An arginine sits at one side of the binding site on this target, a LuxR family transcriptional regulator from Streptomyces, offering both a positive charge and a long side chain to lean against. Nearby lie a short loop and a helix bearing threonines, a tyrosine and more arginines.

The structures here are computed, and each effect on binding is a computational prediction, not an experimental measurement.

The target's sequence is: MPATSRPQSAPALSHRERQVLAHIAEGLSHKQVARRLGISVHTVSTYLRRIRTKRTAPTVAHLVHLSHTENAAASAPTGPRPAP

The starting design is a 94-residue minibinder: SEAAEKERIIKIFDDFVKKNSKKIKNKKKVERKLKELKELYRSGPGYTLEDFRDEVLDLVIRNSSDDIKEIYKDAAKKYGFEVEEDKNGTLRLR

The predicted pose of the binder on its target:
Amino acid sequence: MPATSRPQSAPALSHRERQVLAHIAEGLSHKQVARRLGISVHTVSTYLRRIRTKRTAPTVAHLVHLSHTENAAASAPTGPRPAP
Amino acid sequence: SEAAEKERIIKIFDDFVKKNSKKIKNKKKVERKLKELKELYRSGPGYTLEDFRDEVLDLVIRNSSDDIKEIYKDAAKKYGFEVEEDKNGTLRLR
């Protein structure tokens, strides 16, 4: 089976893109993100579109869901009971 | 060199803002913000040409008269990039 050559490395996010995604994942609105970064709401939407393309996510809501799912998996909240 | 190329790109956008300055409503704010964006582009690790381009054009659009869409499209073409308008009327760079 030939390996497909198409796991294109997921493109890295720019510094601005990471800032925008982090704020959106925290539940901030586009206006709140814009205010925090000193950019317009229009520019926030532009960065979100660029992020969605890089992550193959059809919507911003999908990005937020992915972020929350990733956080939940990372912090398995029910304590297994390994009382060593 | 990359530094020389960055200075050429900065001059292109600086000239664009100056050429359109009569249509800019908040000139002092725009000049101050543009200076900050130039420094980010010169020195900011991970701050890309695409970031600089998008933030400068947004700065101009937000602070310009209503007829800026045509000026924006003409300037984008002159400086080697294309603009499209989405279904919400928002201008984007391709």

What happens with K33→R/Y79→K? Binder K33, in helix 2, hydrogen-bonds to the backbone of target G38, while binder Y79 has no lasting contact with the target. The variant ranks worse than the start, which remains the working design. It cannot be placed reliably on the target, and neither mutation can be blamed alone.

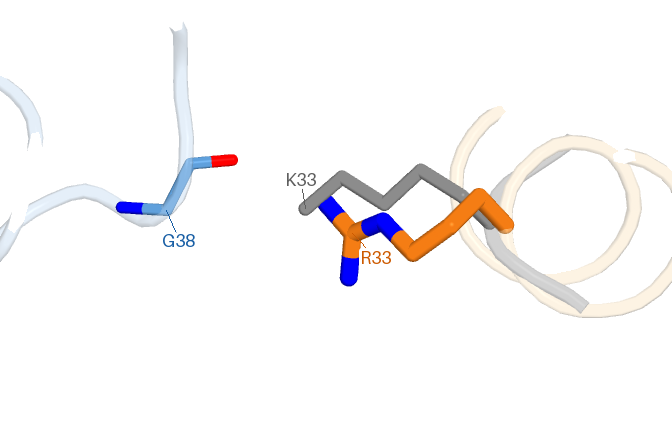
K33→R overlaid on the earlier pose near target G38, with the old side chain gray, the new one orange and the target blue. Dashes in these pictures mark polar contacts in a single prediction; some don't hold up in repeat predictions, and the text doesn't count them.

How does the charge reversal E55→R fare? Binder E55, in helix 3, forms a salt bridge with target R16 and both touches and hydrogen-bonds to target Y47. Predicted binding is weaker. No dependable complex emerges, probably because an attraction to R16 has become a repulsion.

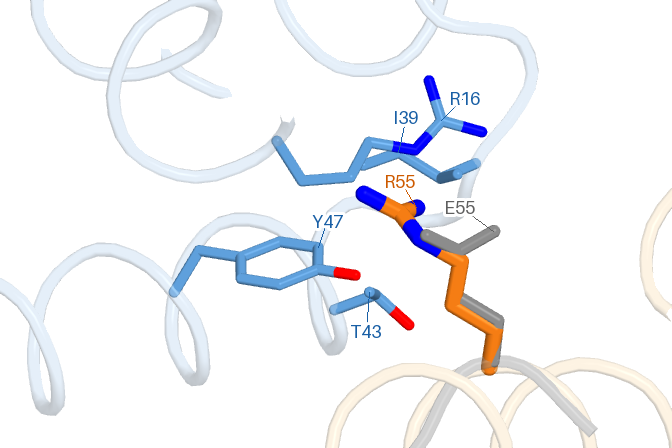
E55→R on the earlier pose, with target R16, I39, T43 and Y47.

What about D51→F/R92→E? Binder D51 hydrogen-bonds to target S14 and lies against R16 and Y47, close to the similarly charged E17. Binder R92 rests on target R49, another pairing of like charges. The calculation disfavors the variant and leaves its placement uncertain. Any relief from repulsion may be outweighed by lost contacts.

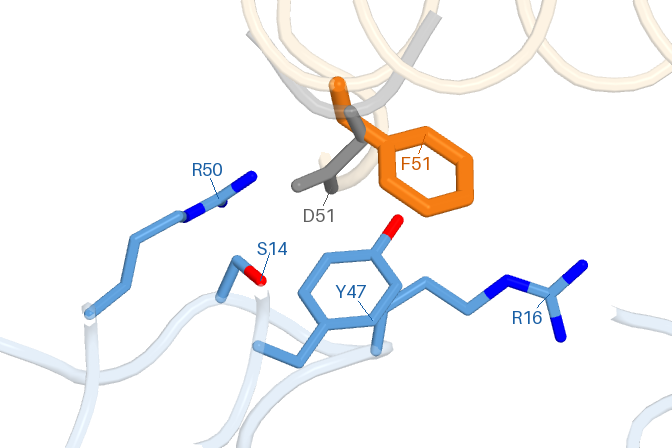
D51→F on the earlier pose, with target S14, R16, Y47 and R50.

Does D51→W alone suit that spot among target S14, R16 and Y47? It ranks worse, with no clear binding geometry. Both aromatic replacements are consistent with a need for a small, polar side chain that can bond to S14.

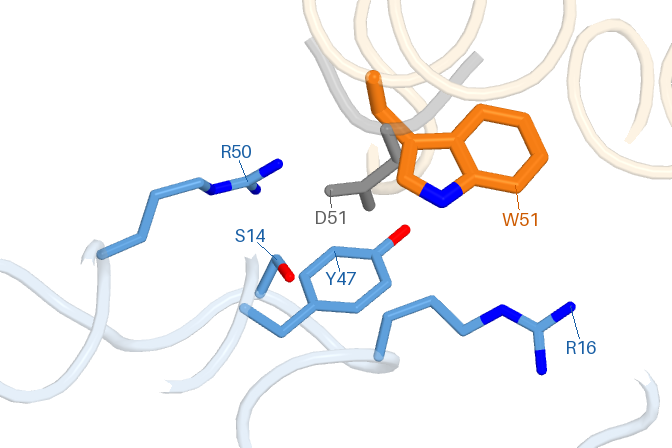
D51→W on the earlier pose, with target S14, R16, Y47 and R50.

The binder has its own Y47, in a loop resting on target R16, so what does Y47→E do? The modelled interaction gets weaker, and the binder's position becomes doubtful. An opposite charge apparently cannot replace a broad ring lying against the arginine.

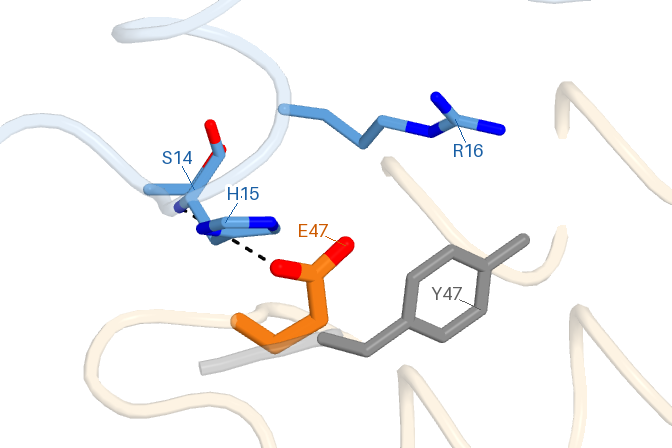
Binder Y47→E beside target S14, H15 and R16.

What is the effect of T90→N, where binder T90, in strand 2, only grazes target H42? The predicted effect is positive, and this becomes the working design. N90 makes no persistent target contact, but binder G46 gains a backbone-to-backbone hydrogen bond with target H15. The benefit may be indirect, since the local contacts do not explain it.

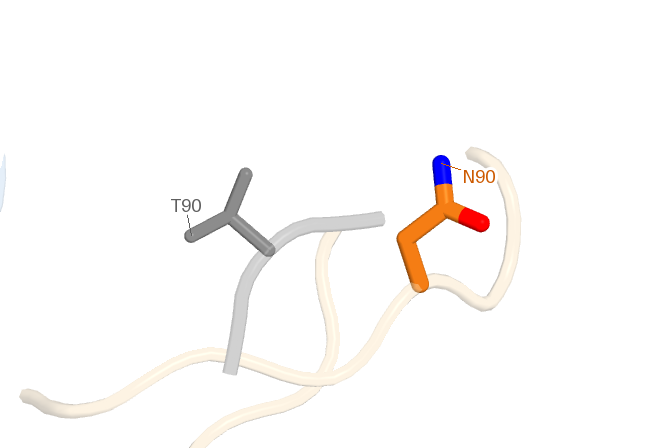
T90→N, with the old binder overlaid on the new pose.

What follows from E50→G/E55→D? Binder E50 now forms salt bridges with target R50 and K54, though it is near E17. Binder E55 pairs with target R16, hydrogen-bonds to Y47 and touches T43. The variant ranks worse and has no trustworthy pose. Lost salt bridges, a helix loosened by glycine or aspartate's shorter reach could each contribute.

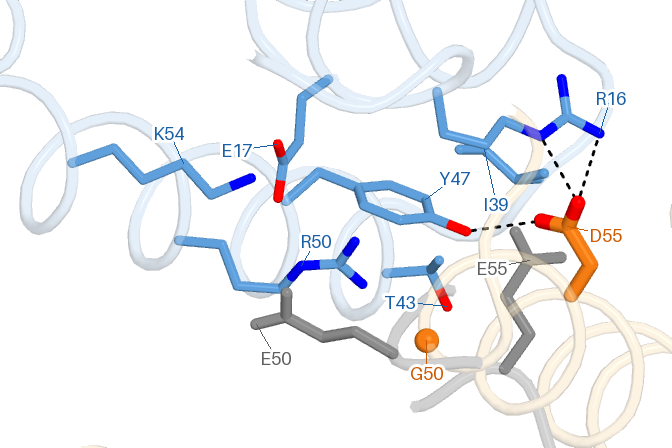
E50→G/E55→D with target R16, E17, I39, T43, Y47, R50 and K54.

Binder R53, in helix 3, sits near the likewise positive target R50. What does neutralizing it with R53→N bring? Predicted binding is far weaker, and the complex is poorly defined. The contacts do not account for this; perhaps arginine supports the binder's helix better than asparagine does.

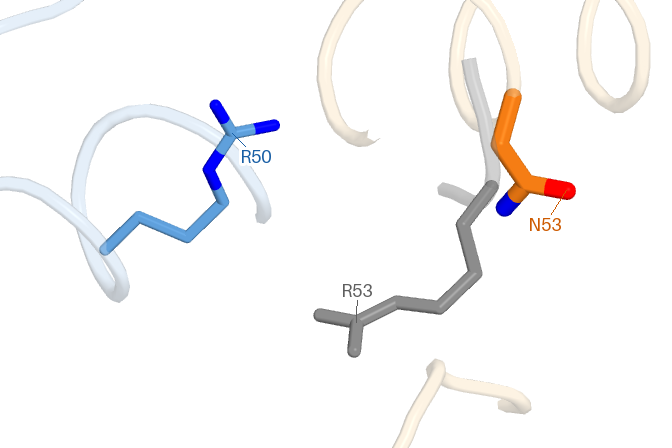
R53→N near target R50.

How does K33→R behave alone, now that the binder's lysine only brushes target G38? It is disfavored by the calculation. The arginine makes similarly faint contact with G38, so the contacts offer no clear reason.

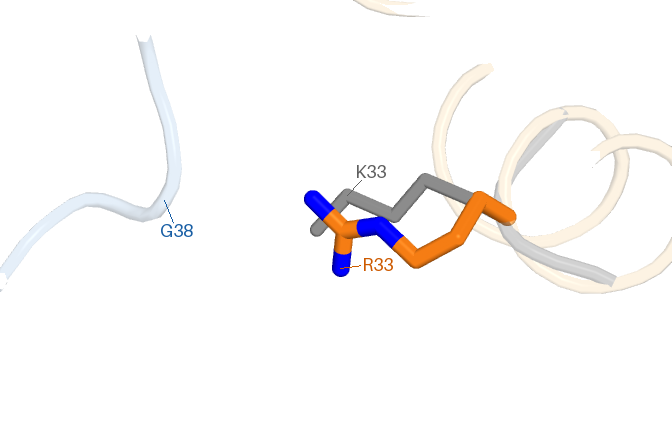
K33→R near target G38, with the old binder overlaid on the new pose.

Where does E55→N/R62→I lead? Binder E55 engages target R16, T43 and Y47, while R62, further along binder helix 3, leans on target H42. The modelled interaction gets much weaker, with no settled pose. Losing the charge that pairs with R16 is a plausible cause, although R62→I may share responsibility.

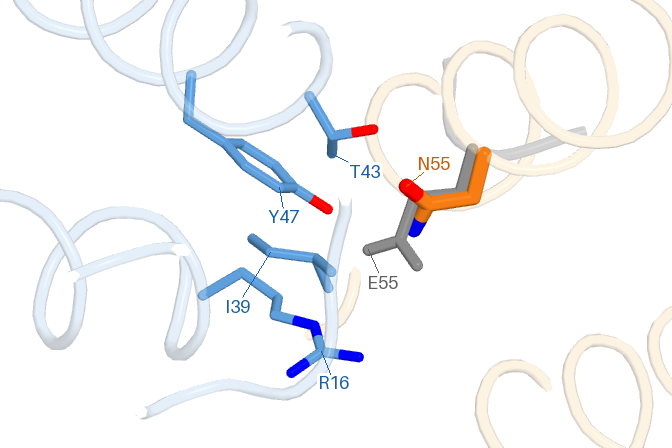
E55→N on the earlier pose, with target R16, I39, T43 and Y47.

What if D54→L makes part of helix 3 nonpolar? Binder D54 touches target T46 and forms a salt bridge with R50. The variant ranks better and is carried forward. L54 nestles against target T43, T46, Y47 and R50. Elsewhere, binder E84 gains a salt bridge with target R49, and binder E50 is no longer close to target E17. Threonine methyl groups, a tyrosine ring and an arginine's hydrocarbon stem probably form a patch that suits leucine better than a charge.

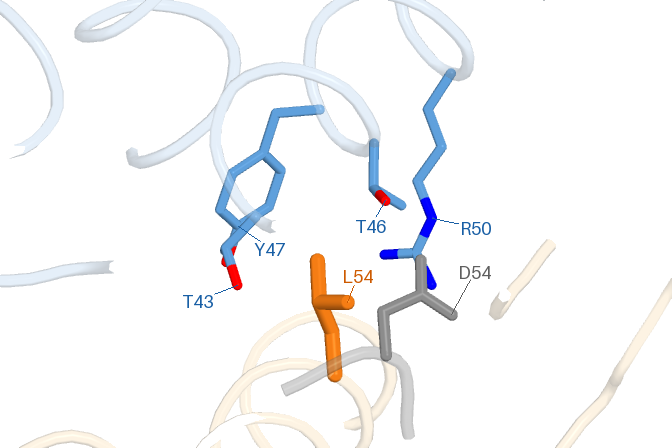
D54→L among target T43, T46, Y47 and R50.

Does K27→R make a difference at a helix 2 position with no regular target contact? Predicted binding is about the same, and the working design keeps its lysine. The arginine also stays clear of the target and preserves the charge, which likely explains the result.

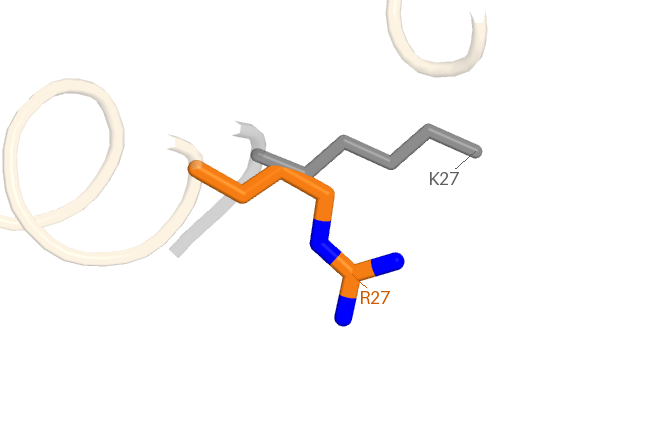
K27→R on the binder.

How is added bulk received in G46→A/L54→Y? Binder G46 bonds through its backbone to target H15, and L54 covers the patch around target T46. The predicted effect is strongly negative, and no reliable arrangement is found. Tyrosine may be too large for the patch, or alanine may distort the loop; the pair cannot separate these explanations.

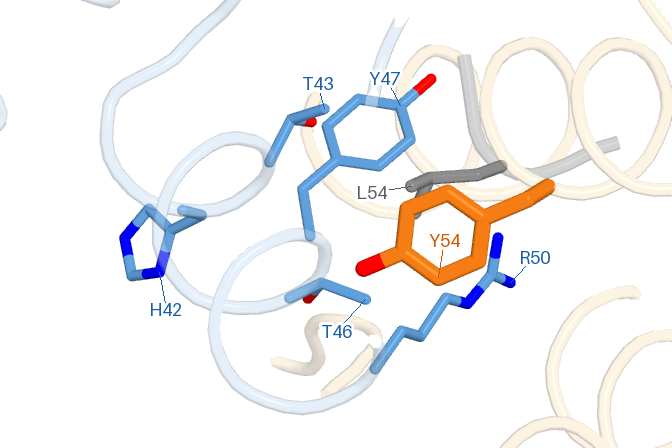
L54→Y on the earlier pose, with target H42, T43, T46, Y47 and R50.

What if the neighbors trade character, as in L54→E/E55→F? Binder L54 occupies the same patch, while E55 bonds to target R16 and Y47 and now touches I39. This ranks far worse, without a convincing pose. It plausibly mismatches both positions, putting charge on a nonpolar surface and depriving R16 of its partner.

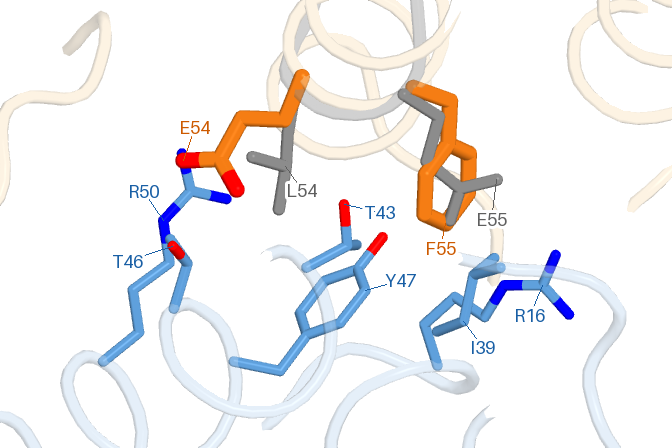
L54→E/E55→F on the earlier pose, with target R16, I39, T43, T46, Y47 and R50.

What comes of L37→Y/G44→V, when neither binder L37, in helix 2, nor G44, in a loop, consistently reaches the target? The calculation favors the variant, and both mutations join the working design. Y37 hydrogen-bonds to the backbone of target G38, and V44 rests against target H15. The larger side chains seem to extend the interface, though their separate contributions are unknown.

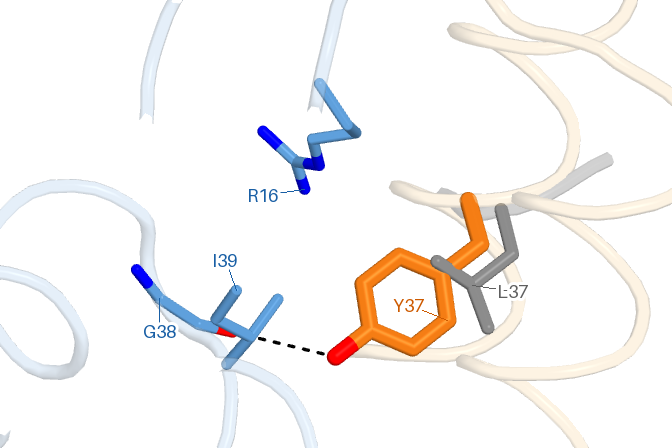
L37→Y with target R16, G38 and I39.

How does Y37→E compare, replacing the binder tyrosine that bonds to target G38? Predicted binding is much weaker. E37 gains a salt bridge with target R16, and binder D58 a hydrogen bond to the backbone of target S40. However, the bonds from binder Y37 and K33 to G38 disappear, as do binder R62's contact with target H42 and binder R94's backbone bond to target R50. These scattered losses appear to outweigh the new charge pair.

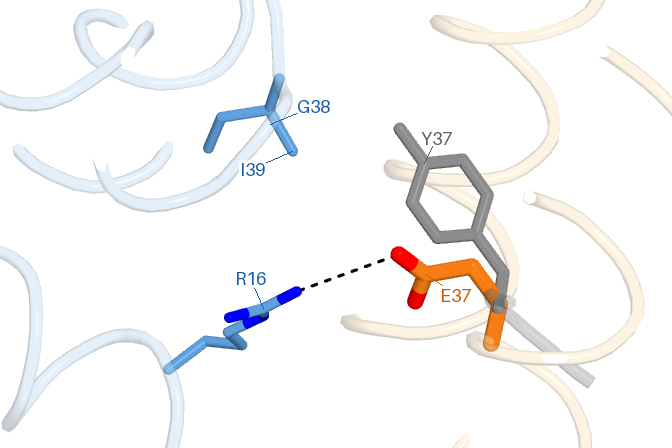
Y37→E with target R16, G38 and I39.

Binder D58, in helix 3, hydrogen-bonds to target S40 and T43, so what is the effect of D58→S? The variant is heavily disfavored by the calculation, and its placement is unresolved. Serine can form hydrogen bonds too, but probably lacks the reach and charge to hold both partners.

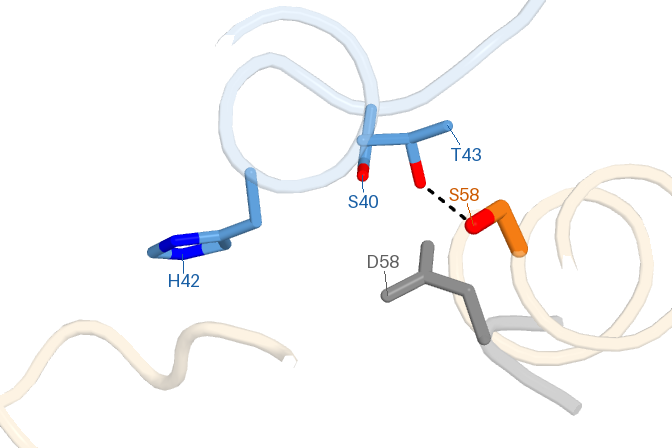
D58→S with target S40, H42 and T43.

And what of D58→T/R92→E, which alters that same partner of target S40 and T43 along with the binder arginine beside target R49? It ranks far worse and yields no credible complex. Threonine may share serine's shortcomings, but R92→E is never tested alone and could also contribute.

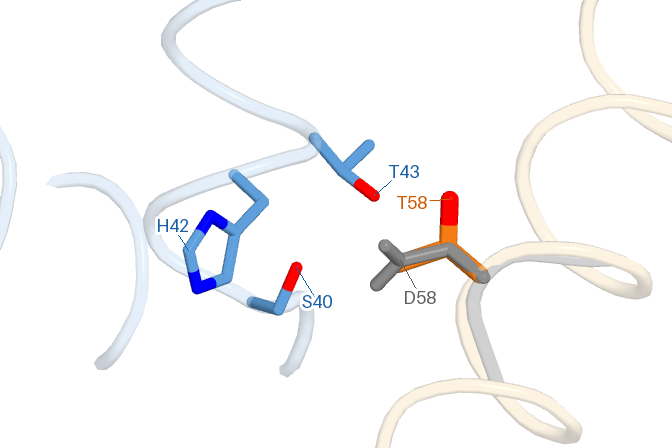
D58→T on the earlier pose, with target S40, H42 and T43.

The best design overall carries L37→Y/G44→V/D54→L/T90→N. It ranks far better than the start, and its interface is predicted with confidence.

Its sequence is: SEAAEKERIIKIFDDFVKKNSKKIKNKKKVERKLKEYKELYRSVPGYTLEDFRLEVLDLVIRNSSDDIKEIYKDAAKKYGFEVEEDKNGNLRLR

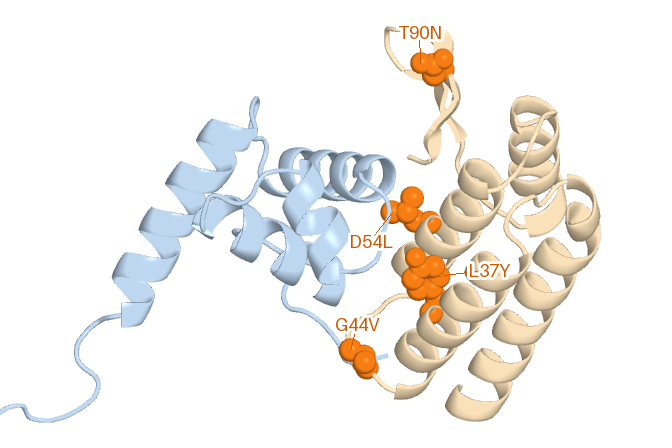
The final complex, with the target pale blue, the binder pale orange and side chains that differ from the start as orange spheres.

The predictions favor a binder whose helix 3 matches the target's chemistry position by position. That means a small polar D51 for target S14, a medium-sized nonpolar L54 on the patch of target T43, T46, Y47 and R50, a long acidic E55 for target R16 and Y47, and a carboxylate at D58 for target S40 and T43.

Around this core, they favor binder K33 and Y37 donating hydrogen bonds to the backbone of target G38, binder V44 and G46 meeting target H15, and the binder's aromatic Y47 against target R16. Binder R62 meets target H42, binder E84 pairs with target R49, and binder L93 and R94 add backbone hydrogen bonds to target R49 and R50. Binder R53 and N90 are also preferred, for less evident reasons.

The calculations argue against aromatic bulk at binder position 51 and possibly 54, and against shortening or neutralizing the acids at 55 and 58. They also discourage choosing mutations by charge alone: replacing either binder Y37 or Y47 with glutamate weakens predicted binding, even with target R16 close by.